# Mutations in a nanobody designed against Arabidopsis LPXK

A valine on an accessible strand, offering both backbone hydrogen bonding and a nonpolar side chain, marked the binding site on the probable mitochondrial tetraacyldisaccharide 4'-kinase (LPXK) of Arabidopsis thaliana. All structures here were predicted, and all outcomes were computed from their interfaces rather than measured.

Target sequence: IASSLYGVALQIRRSLYRYSLLQKHRLPVPVISVGNLSWGGNGKTPMVEYISQFLVDSGLTPLILTRGYAGGDEVKMLERHLRGGPVKIGVGANRAATAALFLDKYGCVDSSSLRSFFDLHERAQVWTISEKIGCIILDDGMQHWSLSRDLEIVMLNGLNPWGNGHLMPHGPLREPLLALERADVAVVHHVDLITKQSLRDIENMIQGFKKSIPIFYSKMVPKYLFDVKNARSHVALEALRCASVLCVSAIGSADAFVKSIEMTGAHYVDRLDFSDHHLFEAEDVETMSRRAKGLEHKSNCKPIIVVTEKDYDRDPEILKCLDSYTVLVLCSELQITPILETDVDSFNYTLMKALAAKFYVSS

Starting nanobody: QVQLVESGGGVVQPGRSLRLSCAASGFTFSDYAMGWYRQAPGKQRELVASIYSGGDYINYADSVKGRFTISRDNSKNTMYLQMNSLKPEDTAVYYCARVQVYETSGKYEVFDYWGQGTQVTVSS

Here is the predicted structure of the unmutated complex.
């Protein structure tokens, strides 16, 4: 019943925009939306980071817009990863207002400069544009219809793309699957953790709603660890080889995290899963200690506790209370996986092509 | 209507403590970062502390670090400032403010609503 009322509310909103009873705001720079249809583990935040870094490397200054929900753990991780670079991260409840305030503060790259940028980039030349904002990235933007976007990227969790097929609160869907018609690009995340048949089933479902949509694939690749007591430390993944490891997480993709640790060659792997977005408390730290002691007894070696970046960024200080054990944070990067080695339609090319199109269409 | 109502101000002796509260209404409190600012007579308004919507990312002015503690209870739509070891230089009108927009770098912050303020006076 609640899901049916939610579905009706979504349809009313769609009708209001369709009949111009609610207005979309158009911004003077290209706008990329990264969103999802369902909650949990779909790679949205890593994709926002990937795109922002690609734009910086290409010579544009991006502005990431986010609401900072759920204690801001994704915002904290983005800030930690992007610190010291030119990326701007704006937090506010109203995305259109946030965009307007930042564009007023920092300025935006004008249309002729952006056109020149895309012309030079297509000739394989690097163009450096000023600190003015050249592109806006909407973090979790699919359900925010008040801003016009030039590219809608929809992230799907390959391990559980649809849940039970029902809208919230009875299922994990934020919109009906028909909303895929609004997507310009679909990305299936965690493709290294699913079968080829499962991937084909996901592709068929997506193409059932939008036949010609480009579909890309992504996965998280572990790179290194750092010690919670020294965030500047750099520990090679090989430190986990032949070790006893206790995996602790409060994320939507705990299975993916644990599988990543198992692939390091650890001798024993145990896990302690909390609900997504759970804030660790002193009681939880005691539970981690007890579980680690049990694993220590079983394995005859002192275990290493490993957490995710999201769990660390949520509350870095609480984890330092585990004085008796080494606590490491697994740092991973998103990797876009091409379908074919000779595929000429790379994700980066598709991204730039879509942004360039803003300047070749007369109003 | 957005309303921010401060309470808990007063006159206290140096070294004592006060706890300020800010009751918020008219908006979804959990969606917004919040801040405490103060203004002494003849001086510009200055940041005392700020807190993210989830309650876990906190900034303090150097002058109050270690003495003041900001917190929030999103279920009660209330923000708090626990002020310990008060000094005469802490005398000011303390304002609750809602952050409309902030940049994570700390370089840019815009407030859209302010409370009426509550007086804190630290004197013998």
């Amino acid at each position: 019943i609640a899901s049916s009322l939610y579905g009706v509310a979504l349809q009313i909103r769609r009708s209001l925009y369709r009949y111009s009873l609610l207005q979309k705001h158009r911004l003077p720079v290209p706008v990329i939306s990264v969103g999802n249809l369902s909650w949990g583990g779909n790679g949205k935040t890593p994709m926002v980071e990937y795109i922002s870094q690609f734009l910086v490397d290409s010579g544009l200054t991006p502005l990431i817009l986010t609401r900072g929900y759920a204690g801001g753990d994704e915002v904290k991780m983005l800030e930690r990863h992007l610190r010291g670079g030119p990326v701007k991260i704006g937090v506010g409840a109203n995305r259109a207002a946030t965009a307007a305030l930042f564009l007023d503060k920092y300025g935006c790259v004008d249309s002729s400069s952006l056109r020149s940028f895309f012309d030079l980039h297509e000739r394989a030349q690097v163009w450096t544009i000023s600190e003015k904002i050249g592109c806006i990235i909407l973090d979790d933007g699919m359900q925010h219809w008040s801003l016009s976007r030039d590219l809608e990227i929809v992230m799907l969790n390959g391990l559980n793309p649809w849940g039970n097929g029902h809208l919230m609160p009875h299922g994990p869907l934020r919109e009906p699957l028909l909303a895929l018609e609004r997507a310009d690009v679909a990305v299936v995340h965690h493709v290294d953790l699913i079968t080829k048949q499962s991937l084909r089933d996901i592709e068929n479902m997506i193409q059932g709603f939008k036949k010609s949509i480009p579909i890309f694939y992504s996965k998280m690749v572990p790179k290194y660890l750092f010690d919670v007591k020294n965030a500047r430390s750099h520990v090679a993944l090989e430190a986990l080889r032949c070790a006893s490891v206790l995996c602790v997480s409060a994320i939507g993709s705990a299975d993916a995290f644990v599988k990543s640790i198992e692939m390091t060659g650890a001798h024993y792997v145990d896990r302690l899963d909390f609900s997504d977005h759970h804030l660790f408390e002193a009681e939880d730290v005691e539970t981690m200690s007890r579980r680690a002691k049990g694993l220590e007894h079983k394995s005859n070696c002192k275990p290493i506790i490993v957490v995710t970046e999201k769990d660390y960024d949520r509350d870095p200080e609480i984890l330092k209370c585990l004085d008796s054990y080494t606590v490491l944070v697994l740092c991973s990067e998103l990797q876009i996986t091409p379908i074919l080695e000779t595929d000429v339609d790379s994700f980066n090319y598709t991204l730039m092509k879509a942004l360039a199109a803003k300047f070749y269409v007369s109003s | 209507q957005v309303q921010l109502v401060e309470s808990g101000g007063g006159v206290v002796q140096p070294g004592r403590s006060l706890r300020l509260s800010c009751a918020a209404s008219g908006f979804t409190f959990s969606d917004y970062a919040m801040g405490w600012y103060r203004q002494a007579p003849g001086k510009q308004r200055e940041l005392v502390a700020s807190i993210y919507s989830g309650g876990d990312y906190i900034n303090y002015a150097d002058s109050v670090k270690g003495r003041f503690t900001i917190s929030r209870d999103n279920s009660k739509n209330t923000m708090y400032l626990q002020m310990n070891s008060l000094k005469p230089e802490d005398t000011a009108v303390y304002y609750c403010a809602r952050v409309q927009v902030y940049e994570t770098s700390g370089k840019y912050e815009v407030f859209d609503y302010w409370g009426q303020g509550t007086q804190v006076t630290v004197s013998s």

Numbering ran sequentially along each chain, without an antibody scheme. Of the nanobody's three binding loops, CDR3 supplied most of the starting interface. Its Tyr102 and Thr104 formed backbone hydrogen bonds with target Val91 and Ile89, while its Val101, Glu103, Tyr108 and Val110 covered a target helix bearing Leu101, Phe102 and Tyr106. Asp31 in CDR1 and Asp56 in CDR2 formed salt bridges with target Arg67 and Lys76, respectively.

## Tyr52Ser, Gln100Arg and Tyr102Trp

Changing tyrosine 52 to serine, glutamine 100 to arginine and tyrosine 102 to tryptophan left computed binding about level, so the starting design remained the current lead. Tryptophan preserved the backbone bond and packing with target Val91. Binder position 100 still only grazed the target, and position 52 still lacked a consistent partner. CDR1 lost its contacts with target Arg67 and Ala93.

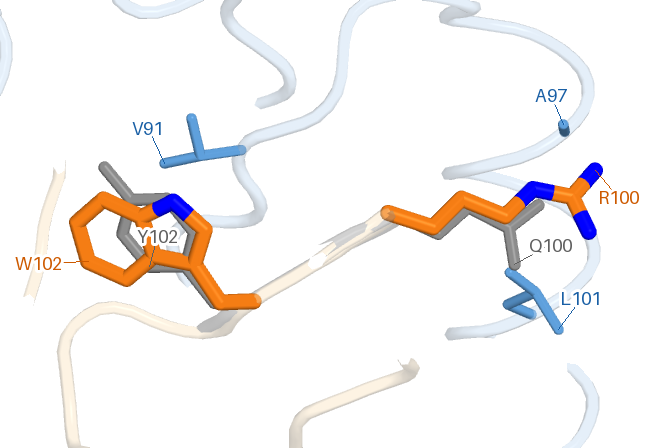
Tyrosine 102 to tryptophan and glutamine 100 to arginine, with old side chains gray, new ones orange, and target Val91, Ala97 and Leu101 blue. Only one of the repeated predictions is pictured each time, with dashes for its possible hydrogen bonds; a bond that most other predictions lack is treated as absent in the text.

## Ala33Trp and Tyr52Ser

Alanine 33 to tryptophan, with tyrosine 52 to serine, was predicted to weaken binding. Unlike alanine, the CDR1 tryptophan reached the target, hydrogen bonding to the Gly68 backbone and resting against Val91. Binder position 52 stayed unengaged. These added contacts did not explain the decline.

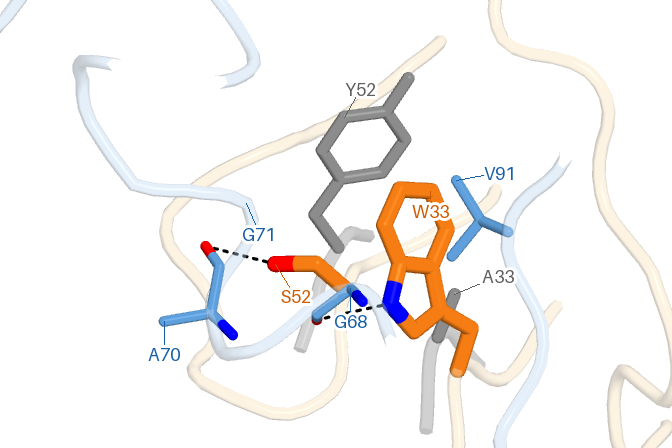
Alanine 33 to tryptophan and tyrosine 52 to serine, with target Gly68, Ala70, Gly71 and Val91.

## Asp56His, Tyr102Lys and Tyr108Ile

The mutant combining aspartate 56 to histidine, tyrosine 102 to lysine and tyrosine 108 to isoleucine scored far below the current lead. It could not be placed reliably on the target. The aspartate had paired with target Lys76, and the tyrosines had covered target Val91 and the Leu101 helix. Removing a charge pair and both rings probably stripped too much support, although no single mutation could be blamed.

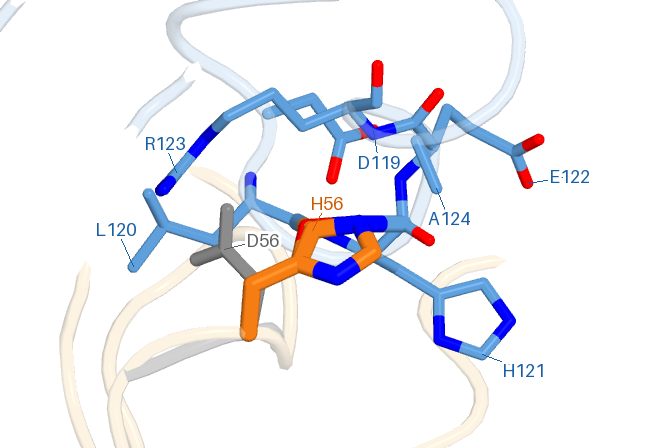
Aspartate 56 to histidine, with the lead overlaid on the mutant's pose near target Asp119 through Ala124.

## Tyr57Trp, Glu103Leu, Lys107Met and Tyr108Leu

Together, tyrosine 57 to tryptophan, glutamate 103 to leucine, lysine 107 to methionine and tyrosine 108 to leucine were predicted to be severely damaging. The binding geometry became uncertain. Previously, binder Tyr57 had leaned on target Lys76, and binder Lys107 had merely brushed target Tyr106. The leucines could not reproduce side-chain hydrogen bonds to target Tyr106 and the Leu101 backbone, which may have contributed.

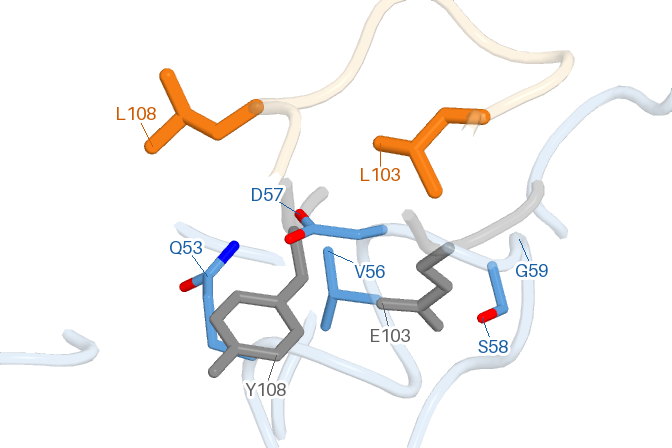
Glutamate 103 and tyrosine 108 to leucine, with the lead overlaid on the mutant's pose near target Gln53 and Val56 through Gly59.

## Ser50Leu, Tyr52Leu, Tyr102Trp and Glu109Arg

With serine 50 to leucine, tyrosine 52 to leucine, tyrosine 102 to tryptophan and glutamate 109 to arginine, computed binding went up, and this mutant became the current lead. Leu52 in CDR2 gained packing against target Gly68, whose lack of a side chain allows close approach. Binder Trp102 kept the contacts with target Val91, while positions 50 and 109 remained unengaged. Binder Asp56 traded its salt bridge for a hydrogen bond to the target Gly72 backbone, and binder Val110 left target Leu101. The gain could not be assigned to one mutation.

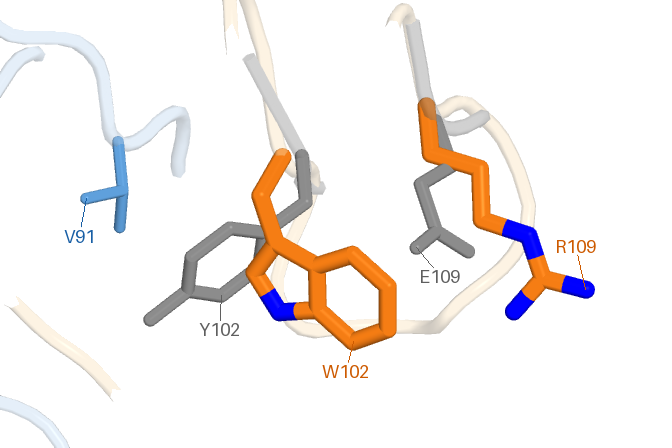
Tyrosine 102 to tryptophan and glutamate 109 to arginine, with target Val91.

## Leu52Ser and Ser105Arg

Leucine 52 to serine plus serine 105 to arginine scored slightly below the current lead. The longer, positive CDR3 side chain turned a marginal contact with target Glu79 into packing and a salt bridge, and the binder added packing against target Gly72, Val75 and Leu101. However, binder position 52 lost target Gly68 and binder Tyr57 lost target Lys76, perhaps offsetting those gains.

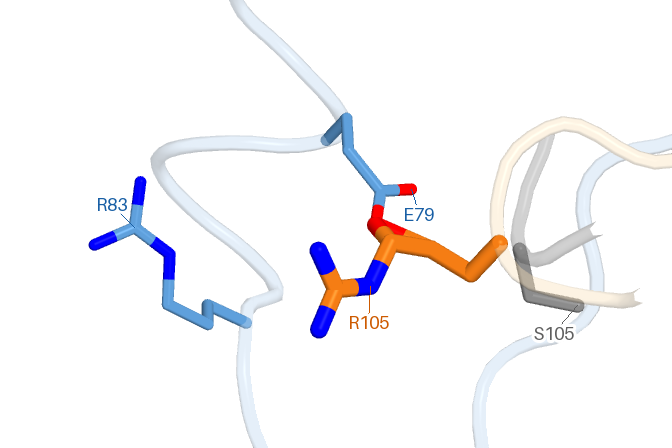
Serine 105 to arginine, with target Glu79 and Arg83.

## Asp56Tyr and Thr104Met

Mutating aspartate 56 to tyrosine and threonine 104 to methionine was predicted to destabilize the complex. The tyrosine gave up the hydrogen bond to target Gly72 but reached further, to Ala70, His277 and Leu279. Methionine retained the backbone bond with target Ile89 and added packing against Val75 and Val91, but lacked the hydroxyl that had bonded to Glu79. Binder Trp102 stopped packing against target Val91, suggesting that methionine competed for that surface.

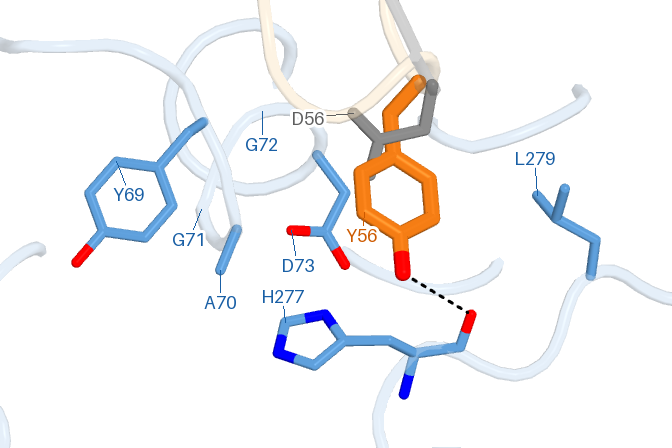
Aspartate 56 to tyrosine, with target Tyr69 through Asp73, His277 and Leu279.

## Leu52Ser, Tyr57Trp and Gln100Lys

Leucine 52 to serine, tyrosine 57 to tryptophan and glutamine 100 to lysine were jointly predicted to strengthen binding slightly, and all were carried forward. The larger CDR2 ring kept target Val75 and Lys76 while exchanging Gly72 for Glu79. This coverage along the helix may have compensated for serine losing target Gly68. In CDR3, lysine lay against target Leu101 as glutamine had.

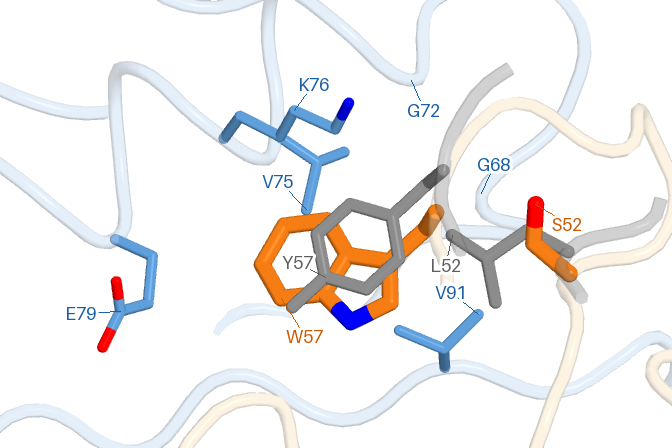
Tyrosine 57 to tryptophan and leucine 52 to serine, with target Gly68, Val75, Lys76 and Glu79.

## Gly35Ala and Trp57Tyr

After glycine 35 to alanine and tryptophan 57 to tyrosine, computed binding went down a little. Position 35 in CDR1 had no persistent target contact in either form. Tyrosine retained target Lys76 but lost Val75 and Glu79, consistent with a modest advantage for the broader ring.

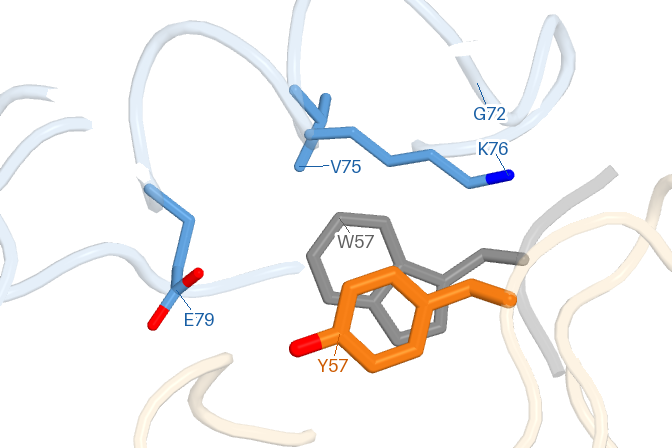
Tryptophan 57 to tyrosine, with target Gly72, Val75, Lys76 and Glu79.

## Ile58Thr

Isoleucine 58 to threonine was predicted to be tolerated without benefit, and the current lead stood. Neither side chain engaged the target at this CDR2 position, plausibly explaining why a smaller, more polar residue mattered little. Nearby, binder Asp56 gained packing against target Lys76.

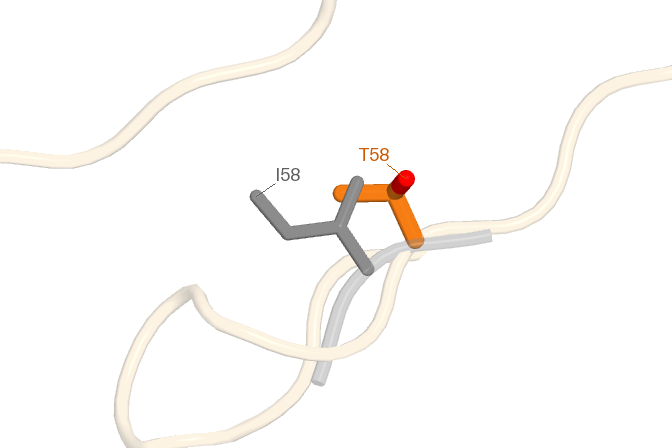
Isoleucine 58 to threonine, with no target residue close enough to draw.

## Ser30Tyr

Serine 30 to tyrosine scored about level with the current lead and was not retained. Like serine, the added CDR1 ring found no consistent partner. Binder Trp57 lost packing against target Val75 and Glu79, while binder Asp56 gained packing against target Lys76 and binder Thr104 a hydrogen bond to target Glu79.

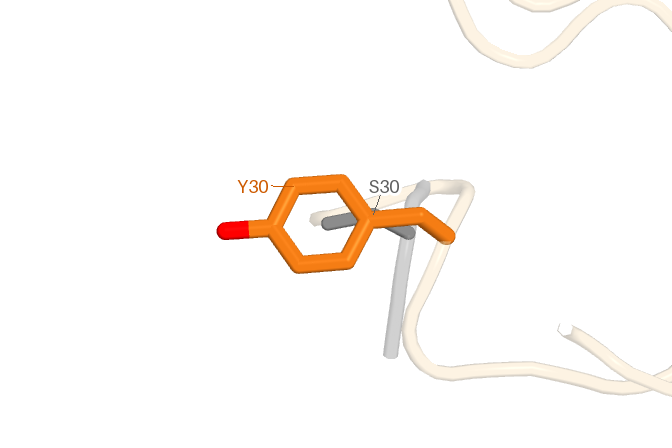
Serine 30 to tyrosine, with no target residue within drawing range.

## Gly35Ala, Leu50Phe and Ile58Thr

Combining glycine 35 to alanine, leucine 50 to phenylalanine and isoleucine 58 to threonine was predicted to be advantageous, and this mutant took over as the current lead. None of these positions held a target contact before or after, so contacts offered no explanation. Because the threonine alone had been neutral, phenylalanine, perhaps together with alanine, may have improved packing within the nanobody and supported its loops.

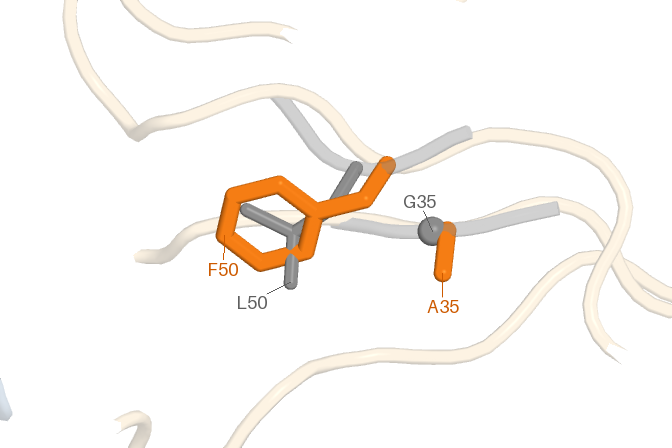
Glycine 35 to alanine and leucine 50 to phenylalanine, with no target residue near enough to show.

## Trp57Asp and Tyr108Phe

The pairing of tryptophan 57 to aspartate with tyrosine 108 to phenylalanine scored below the current lead. Aspartate kept target Lys76 but lost Val75 and Glu79, and its charge may have been unfavorable near that glutamate. Phenylalanine preserved packing against target Leu101, Phe102 and Lys105 but had no hydroxyl for the Leu101 backbone. Either loss could have outweighed the contacts gained elsewhere with target Gly68 through Ala70.

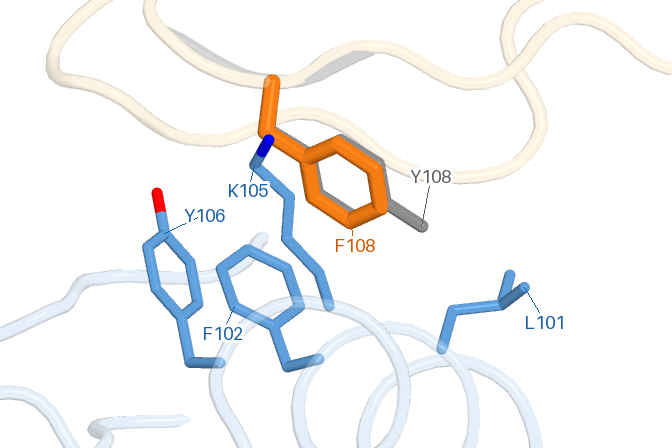
Tyrosine 108 to phenylalanine, with target Leu101, Phe102, Lys105 and Tyr106.

## Ser30Leu and Trp102His

With serine 30 to leucine and tryptophan 102 to histidine, computed binding went down sharply. No dependable arrangement of the complex emerged. The serine had only skimmed target Tyr69, whereas the tryptophan had held target Val91 through both backbone and side chain. Since position 30 had accepted tyrosine, the smaller, more polar histidine was the likelier cause.

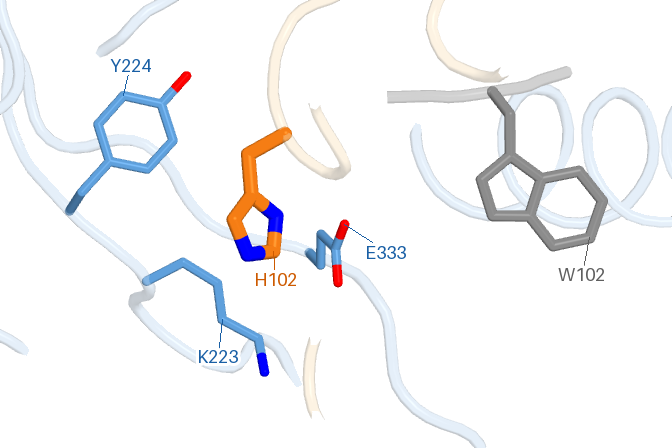
Tryptophan 102 to histidine, with the lead overlaid on the mutant's pose near target Lys223, Tyr224 and Glu333.

## The resulting design and what the predictions favored

The best design differed from the start by Ala35, Phe50, Ser52, Trp57, Thr58, Lys100, Trp102 and Arg109. Its computed binding was far above that of the starting nanobody, and its interface was predicted with confidence.

Final sequence: QVQLVESGGGVVQPGRSLRLSCAASGFTFSDYAMAWYRQAPGKQRELVAFISSGGDWTNYADSVKGRFTISRDNSKNTMYLQMNSLKPEDTAVYYCARVKVWETSGKYRVFDYWGQGTQVTVSS

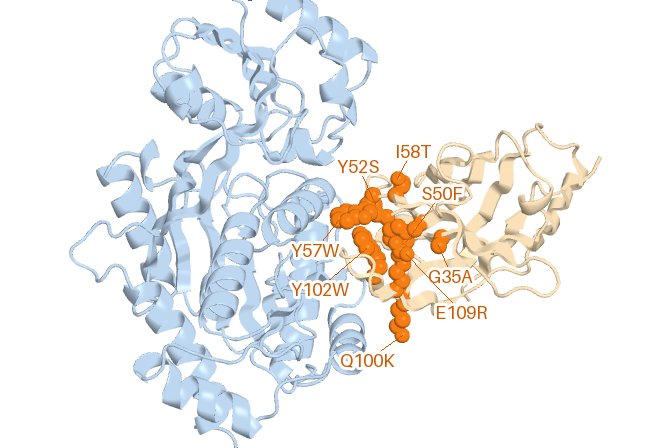
The final complex, with the target pale blue, the binder pale orange and the mutated side chains as orange spheres.

The predictions favored a CDR3 that paired its backbone with target Ile89 and Val91 while covering the Leu101 helix. The preferred pattern placed a large aromatic residue, tyrosine or tryptophan, at binder position 102 and retained nonpolar Val101. Binder Glu103, Thr104 and Tyr108 combined packing with hydrogen bonds to target Tyr106, Glu79 and the Leu101 backbone, respectively.

Outside CDR3, a broad ring at binder position 57 appeared best suited to target Val75, Lys76 and Glu79. Binder Asp31 retained its salt bridge to target Arg67, and binder Asp56 sat against target Gly72. Mutations away from the interface also helped in combination.

The predictions disfavored mutants with lysine or histidine at binder position 102, aspartate at 57, or no side-chain hydrogen bonding at 103, 104 or 108, although each was tested only alongside other mutations. Mutants with added bulk at 33, or at 56 and 104, gained contacts yet lost computed binding, so preserving the strand and helix contacts appeared more useful than reaching for new surface.